Scientist: The target is an MmcQ/YjbR family DNA-binding protein from Chryseobacterium sp.

Target sequence: MYEFIQKCCLAGKGVEEDYKREWDAVRYLIGGKMFALVGNYKDGRAILSLKHSPEYGIEIKERYPDIIPGYYLNKTHWSSIFIDGNVPESVVKEMISQSYDLVLKSLSKTVQREIMGV

Starting nanobody, numbered sequentially along the chain: QVQLVESGGGLVQPGRSLRLSCAASGYTVGDVLMAWYRQAPGKQRELVASIDIIGIIRYADSVKGRFTISRDNGKNTVYLQMNSLKPEDTAVYYCNVVFEDYWGQGTQVTVSS

Predicted starting complex, target first:
């Protein structure tokens, strides 16, 4: 699961990976803004935190018990996925892609063009 | 919209105390990992203290025993009490929501005789 998550996050154009040693956490960023966080829940289980619309967040958490409100993050726009849980890889990949796209679109148009090469 | 506003900086003599405040909006300070960083001229920004959602606190070795981070959820504010200040503590101090890189404007602390 970890290798799959890293692969999906790094597949986006312009993605940077950085390690926060103090919290044993890996961030994935585009244009200096985080779209994915791999960290630890309070009980030590690994979580992947991703950004979404408020409406999507409500729907996805109703569907998957292993998706919870974003840990350490804004609960309306972020959710955390237990990496050892039962969320299908196809759903994880879709959520990573959606988070990347949301954060990309939040960047200035100049920065978006620089990243995407248009 | 997230906004962090630091206050409480100033010019003080060595050995004196200051209390920094960080008033937050757009985030509930008890729900996120909050930190104080500092940056001296010509140096990299460094972690000073952090407080997490369950109250676990970390300090940089250089400030342990002298600085105290605390949180008032009712005022949505994080504090840094700085005692026994040294010239080496001179820096701009920043409040930060750690993982999302929300930063305040900074408050200057100058420790000089």
């Amino acid at each position: 699961m970890y290798e799959f998550i890293q692969k999906c996050c790094l597949a986006g154009k312009g993605v940077e990976e950085d390690y926060k040693r103090e919290w044993d956490a890996v961030r994935y960023l585009i244009g200096g803004k985080m779209f994915a966080l791999v960290g630890n829940y309070k009980d030590g289980r690994a979580i992947l935190s991703l950004k979404h619309s408020p409406e999507y967040g409500i729907e996805i958490k109703e569907r998957y018990p292993d998706i919870i409100p974003g840990y350490y993050l804004n609960k309306t726009h972020w959710s955390s996925i237990f990496i050892d849980g039962n969320v299908p890889e196809s759903v994880v990949k879709e959520m990573i892609s959606q988070s990347y796209d949301l954060v990309l679109k939040s960047l200035s148009k100049t920065v978006q063009r620089e990243i995407m090469g248009v | 919209q997230v906004q962090l506003v630091e206050s409480g900086g100033g010019l003080v003599q060595p050995g004196r105390s200051l209390r920094l405040s960080c008033a937050a909006s757009g985030y509930t300070v008890g729900d996120v990992l909050m930190a104080w960083y500092r940056q001296a001229p010509g140096k990299q920004r460094e972690l000073v203290a952090s407080i997490d959602i369950i109250g676990i606190i970390r300090y940089a070795d250089s400030v342990k025993g002298r600085f105290t981070i605390s949180r008032d959820n009712g005022k949505n504010t994080v504090y840094l009490q700085m005692n026994s200040l040294k010239p080496e503590d001179t820096a701009v101090y920043y409040c930060n929501v750690v993982f999302e890189d929300y930063w305040g404007q900074g408050t200057q602390v100058t420790v000089s005789s």

Colleague: All structures and binding effects here are computational predictions, with no experimental measurements behind them.

Scientist: Take L33Y+I53T+F99L. The nanobody's L33 in CDR1 touches target W23 and Y72, and I53 in CDR2 touches Y71. F99 in CDR3 contacts target K20, W23, A25, M34, L37 and Y72, with a backbone hydrogen bond to R27.

Colleague: The combination is predicted to be harmful, so the starting design remains our baseline. The mutant cannot be placed reliably on the target, and no single mutation can be blamed.

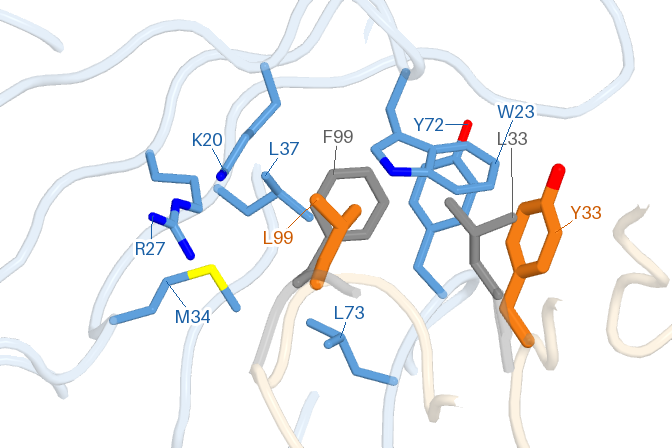
F99L and L33Y with target residues including W23, M34 and Y72, with old side chains gray, new ones orange and target residues blue. Throughout, dashed lines are the polar contacts of just the one model drawn; the text follows the consensus of the predictions, so the two can differ.

Scientist: What about D31E? This CDR1 aspartate only grazes target Y72, L73 and K75.

Colleague: It is predicted to be harmless but no improvement, though the mutant's placement is uncertain. Keeping the charge at a marginal contact may change little. We keep D31.

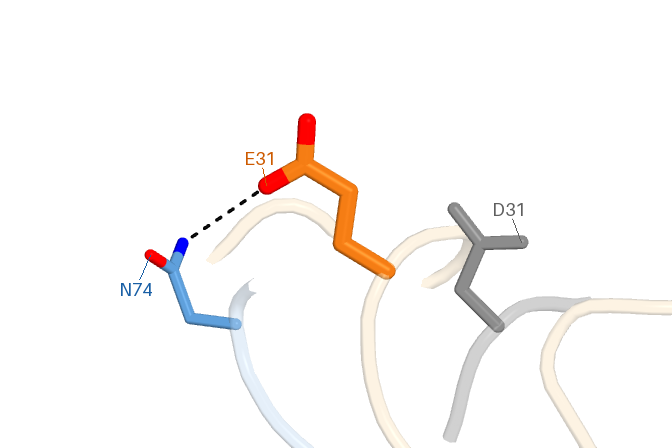
D31E with target N74.

Scientist: And I53P, replacing the isoleucine against target Y71?

Colleague: That is predicted to stabilize the complex, and it becomes the baseline. P53 lies against target Y72, while neighboring I54 gains contact with target K42. Proline's ring suits an aromatic surface and may also hold CDR2 in a useful shape.

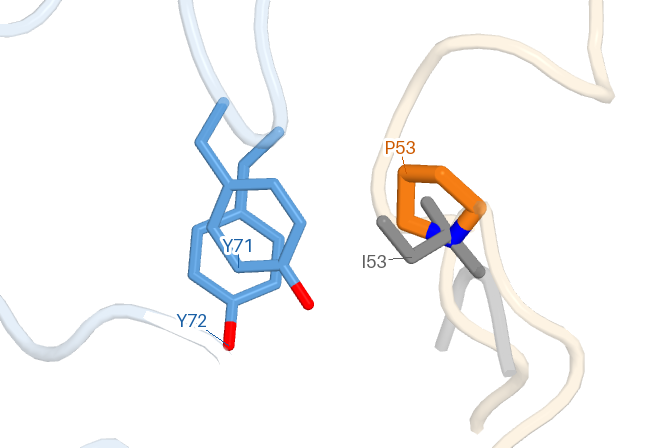
I53P with target Y71 and Y72.

Scientist: In this baseline, D101 in CDR3 forms salt bridges with target K20 and R27. What does D101S do?

Colleague: It is predicted to destabilize the complex, so D101 stays. No dependable binding arrangement emerges, but a neutral serine presumably cannot replace an acid facing two positive side chains.

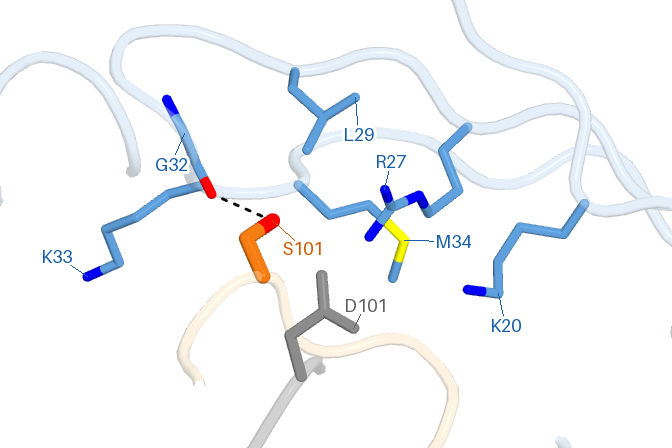
D101S with target residues including K20 and R27.

Scientist: How about F99I, changing the ring that contacts target K20, W23, A25, M34, L37 and Y72?

Colleague: It is predicted to be very harmful, and the mutant's position is unresolved. Isoleucine is hydrophobic too, but a smaller, branched side chain probably cannot cover the surface that a flat ring does.

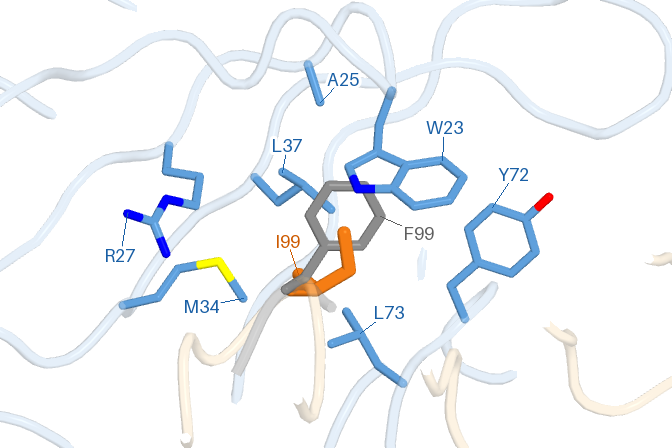
F99I with target residues including W23, M34, L37 and Y72.

Scientist: Consider V32I+I54V+I56R+R58L. In CDR1, V32 touches target Y72 and L73. In CDR2, I54 touches target K42, I56 has no consistent partner, and R58 contacts W23 and hydrogen-bonds to the backbone of E22.

Colleague: Together they are predicted to stabilize the complex greatly, and all four enter the baseline. I32 and V54 keep their predecessors' partners, R56 hydrogen-bonds to the backbone of target K42, and L58 rests against E22 and W23 without the old hydrogen bond. Elsewhere, the nanobody's S50 gains a hydrogen bond to W23 and its Y27 touches N74, while L33 loses a backbone bond to Y72. Closer packing and the new bonds may both help, but the credit belongs to the set.

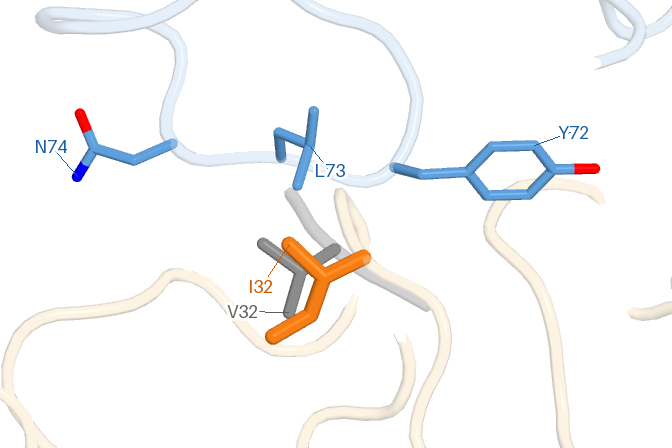
V32I with target Y72, L73 and N74.

Scientist: What happens with F99T? The phenylalanine now lies against target R27 as well as its earlier partners.

Colleague: A large destabilization is predicted, so F99 stays. The nanobody shifts, leaving T99 with only target M34, through side-chain contact and a backbone hydrogen bond. Nanobody D31, L33 and Y37 gain hydrogen bonds, while several CDR1 contacts disappear. The new bonds apparently cannot make up for losing the ring's broad packing.

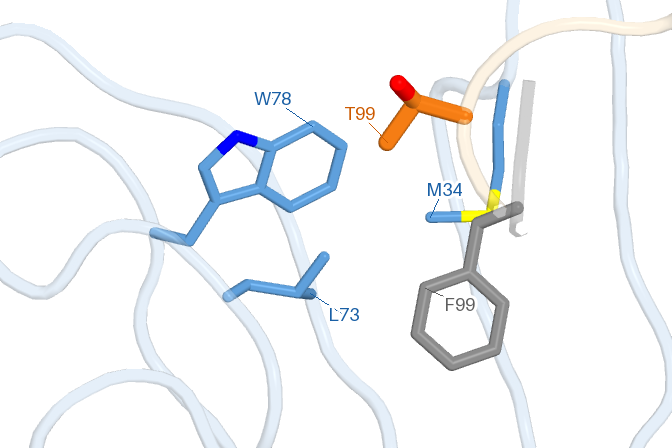
F99T with target M34, L73 and W78, with the old binder laid onto the new pose.

Scientist: And R56P, at the arginine bonded to the backbone of target K42?

Colleague: This is predicted to be harmful. P56 has no lasting target contact. The nanobody's S50 also loses its bond to W23, and P53 leaves Y71 and Y72, despite new contacts from D31, L33 and D52. Proline cannot donate a hydrogen bond and may distort CDR2 here. We keep R56.

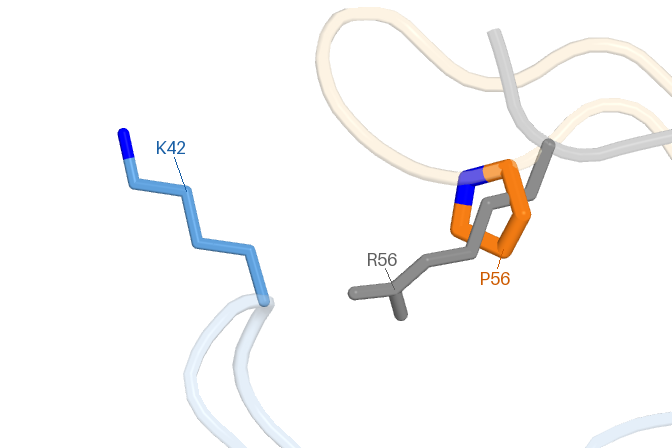
R56P with target K42.

Scientist: S50 in CDR2 both touches target W23 and hydrogen-bonds to it. How does S50A fare?

Colleague: It is predicted to destabilize the complex. Alanine still touches the tryptophan, but the hydrogen bond is gone, suggesting that the serine hydroxyl contributes.

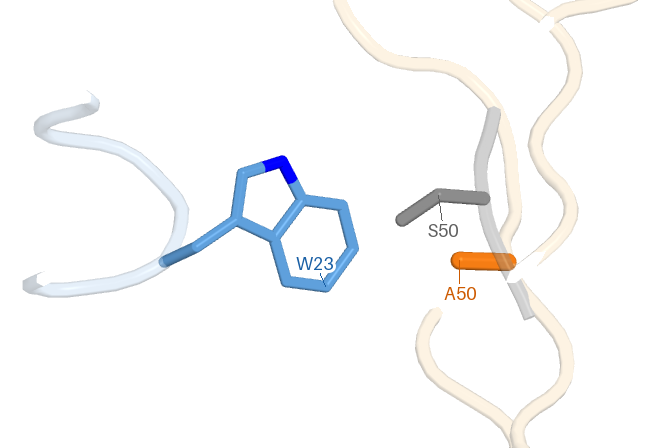
S50A with target W23.

Scientist: What about D52N? That CDR2 aspartate only brushes target Y72 in the baseline.

Colleague: The mutation is predicted to be severely harmful, with no trustworthy placement of the nanobody. So light a contact does not explain this. The carboxylate may help organize CDR2, but that is conjecture.

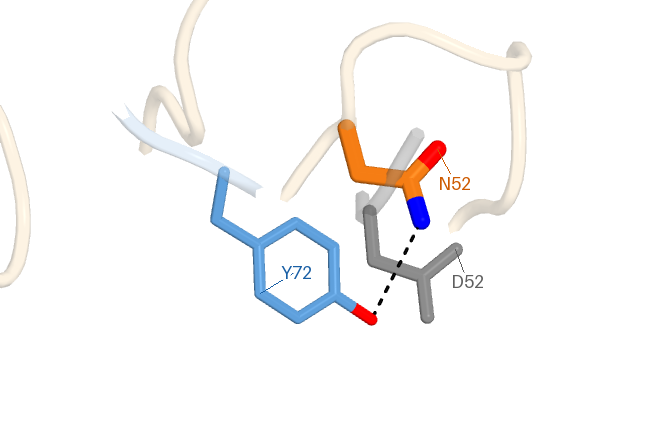
D52N with target Y72.

Scientist: Take I32Y+E100I+D101R. I32 touches target Y72 and L73, E100 in CDR3 touches L73 and W78, and D101 pairs with R27.

Colleague: This mutant is predicted to destabilize the complex strongly, and its binding geometry is unclear. Putting arginine opposite target R27 could turn attraction into repulsion, although the other mutations may contribute too.

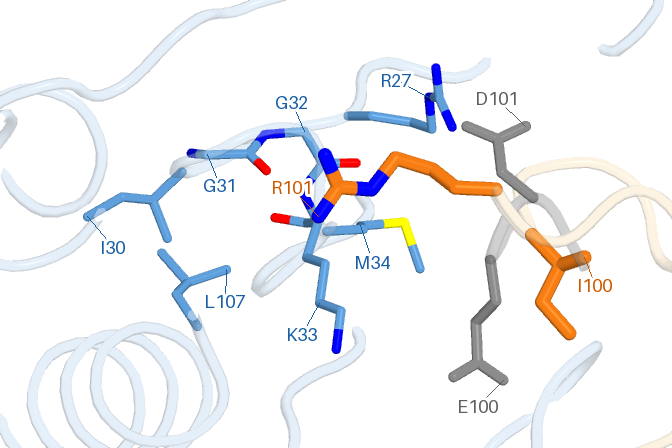
E100I and D101R with target residues including R27 and M34, with the mutant laid onto the earlier design's pose.

Scientist: What does S50Y do to the serine's contact and hydrogen bond with target W23?

Colleague: It is predicted to be very harmful. Y50 touches W23 without the bond. The nanobody's D52 gains a hydrogen bond to Y72, but P53 loses Y71 and L58 loses E22. The bulky ring probably displaces its neighbors and puts its hydroxyl out of reach.

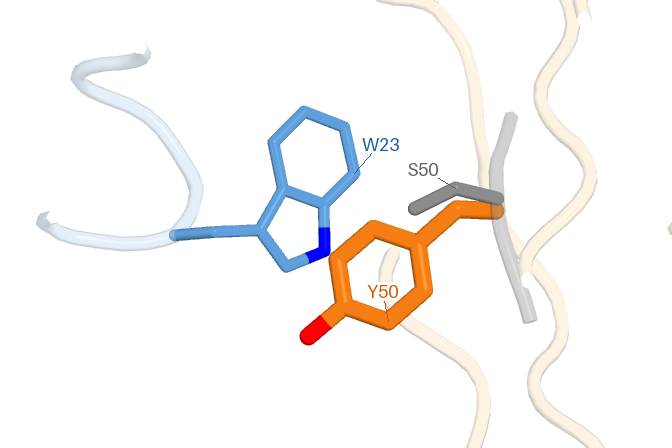
S50Y with target W23.

Scientist: Consider D31Y+S50T+P53L+E100R. D31 now touches target K75 and shares a backbone hydrogen bond with Y72. S50 bonds to W23, P53 lies against Y71 and Y72, and E100 meets L73 and W78.

Colleague: The set is predicted to destabilize the complex sharply. Without a reliable arrangement, the cause is open: it removes two acids, adds bulk beside target W23 and frees the backbone that proline constrained.

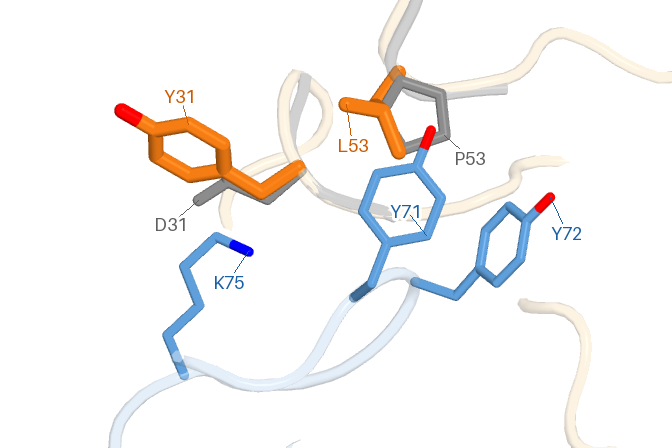
D31Y and P53L with target Y71, Y72 and K75, with the mutant laid onto the earlier design's pose.

Scientist: And I32L+S50L+F99S? I32 contacts target Y72 and L73, S50 bonds to W23, and F99 covers the patch around M34 and L37.

Colleague: They are predicted to be highly harmful together, and where the mutant sits is uncertain. Losing both the hydroxyl at 50 and the ring at 99 fits the single mutants, but says little about I32L.

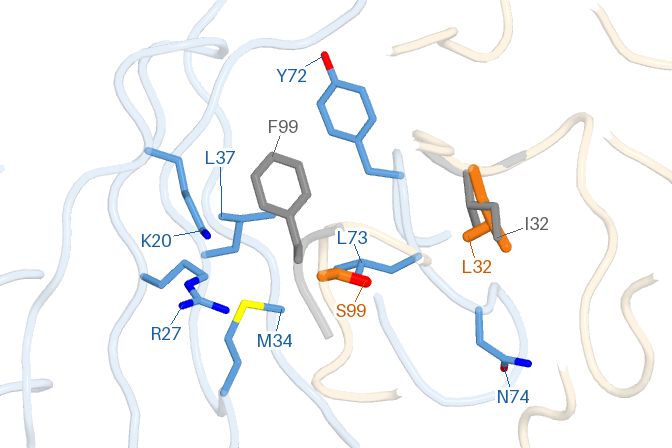
F99S and I32L with target residues including M34, L37, Y72 and L73.

Scientist: How about F99P? Besides its side-chain contacts, F99 has that backbone hydrogen bond to target R27.

Colleague: Strong destabilization is predicted, again without a settled placement. Proline's small ring probably leaves much of the patch uncovered, and it may also bend CDR3 away from the target.

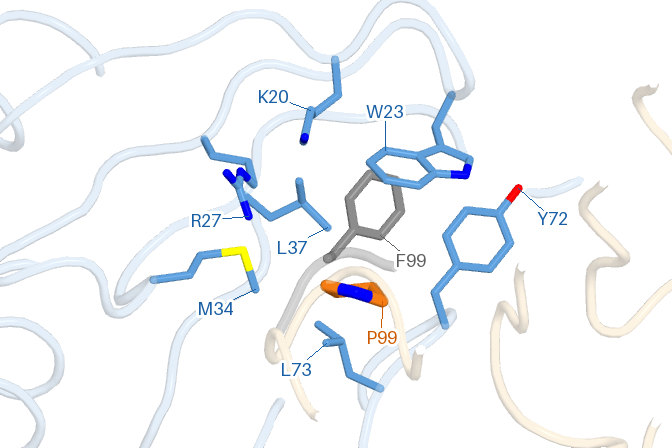
F99P with target residues including R27, M34, L37 and Y72.

Scientist: What about S50D, again at the serine bonded to target W23?

Colleague: It is predicted to be very harmful. D50 keeps both the contact and a hydrogen bond, so the contacts alone do not explain it. Partly burying a charge against the tryptophan may be costly. The baseline keeps serine.

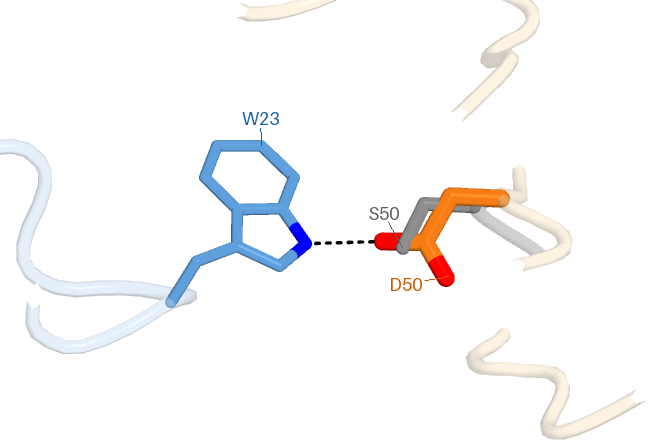
S50D with target W23.

Scientist: Take T28I+G55A+I57T, the first in CDR1 and the others in CDR2. None of those residues touches the target consistently.

Colleague: The trio is predicted to be helpful and joins the baseline. The new residues make no regular target contacts either, and the nanobody's Y27 loses target N74. The contacts offer no explanation, though an effect on loop shape is possible.

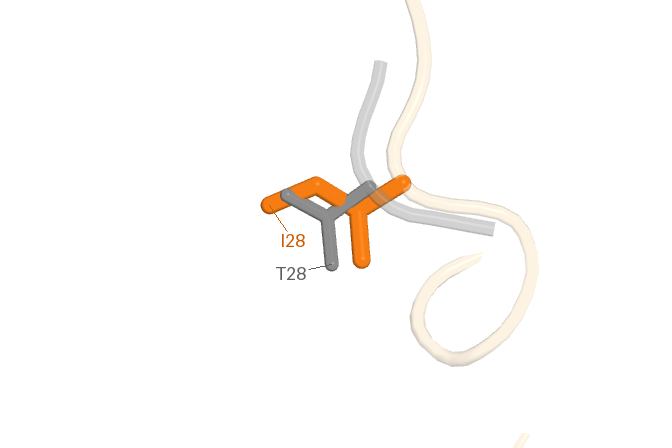
T28I, with no target residue close enough to be drawn.

Scientist: And L33Y+F99L+E100L? Here L33 touches target W23 and Y72, E100 touches L73, and F99 contacts K20, A25, R27, M34, L37 and Y72.

Colleague: That is predicted to destabilize the complex severely, so the baseline stands. The mutant has no convincing placement. Losing the ring at 99 is a plausible cause, but F99L never appears without other mutations.

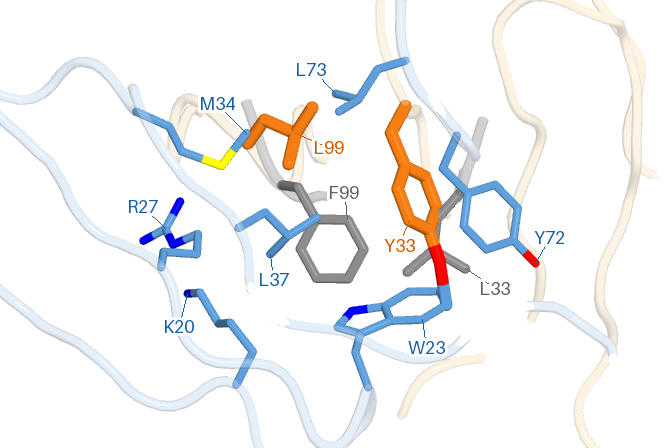
F99L and L33Y with target residues including W23, M34, L37 and Y72.

Scientist: Which design is best overall?

Colleague: The one carrying T28I+V32I+I53P+I54V+G55A+I56R+I57T+R58L. It is predicted to form a far more stable complex than the starting design, with a confidently modelled interface.

Final sequence: QVQLVESGGGLVQPGRSLRLSCAASGYIVGDILMAWYRQAPGKQRELVASIDPVARTLYADSVKGRFTISRDNGKNTVYLQMNSLKPEDTAVYYCNVVFEDYWGQGTQVTVSS

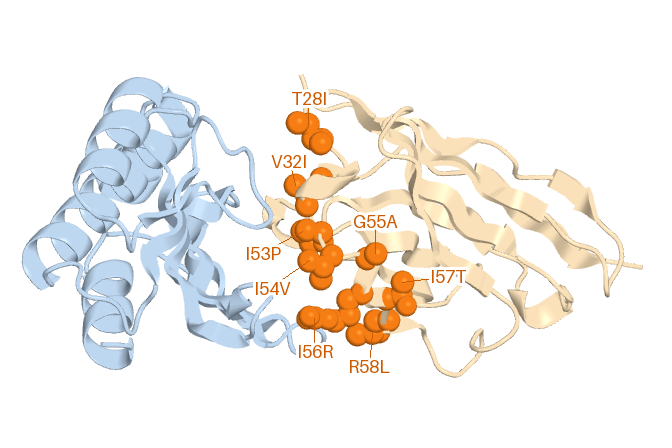
The whole final complex, with the target pale blue, the binder pale orange and side chains that differ from the start as orange spheres.

Scientist: So what does this target want from a binder?

Colleague: The predictions favor phenylalanine at nanobody position 99, spread across target strand residues K20, A25, R27, M34 and L37 and reaching Y72. Beside it, they favor an acid at 101 to pair with R27. At target W23 they prefer a small, neutral hydrogen-bonding partner, S50, with hydrophobic L33, V98 and framework L47 also in contact.

The target loop from Y71 to L73 suits compact nonpolar residues, P53 and I32. Along target K42, arginine at 56 supplies a hydrogen bond to the backbone. V54 touches K42 and L58 touches target E22, though their individual value, like that of I32, is unresolved.

The predictions argue against smaller, nonaromatic residues at 99, losing the charge at 101, proline at 56, and adding bulk or negative charge at 50 or removing its hydroxyl. They also favor keeping D52, even though it makes little contact with the target.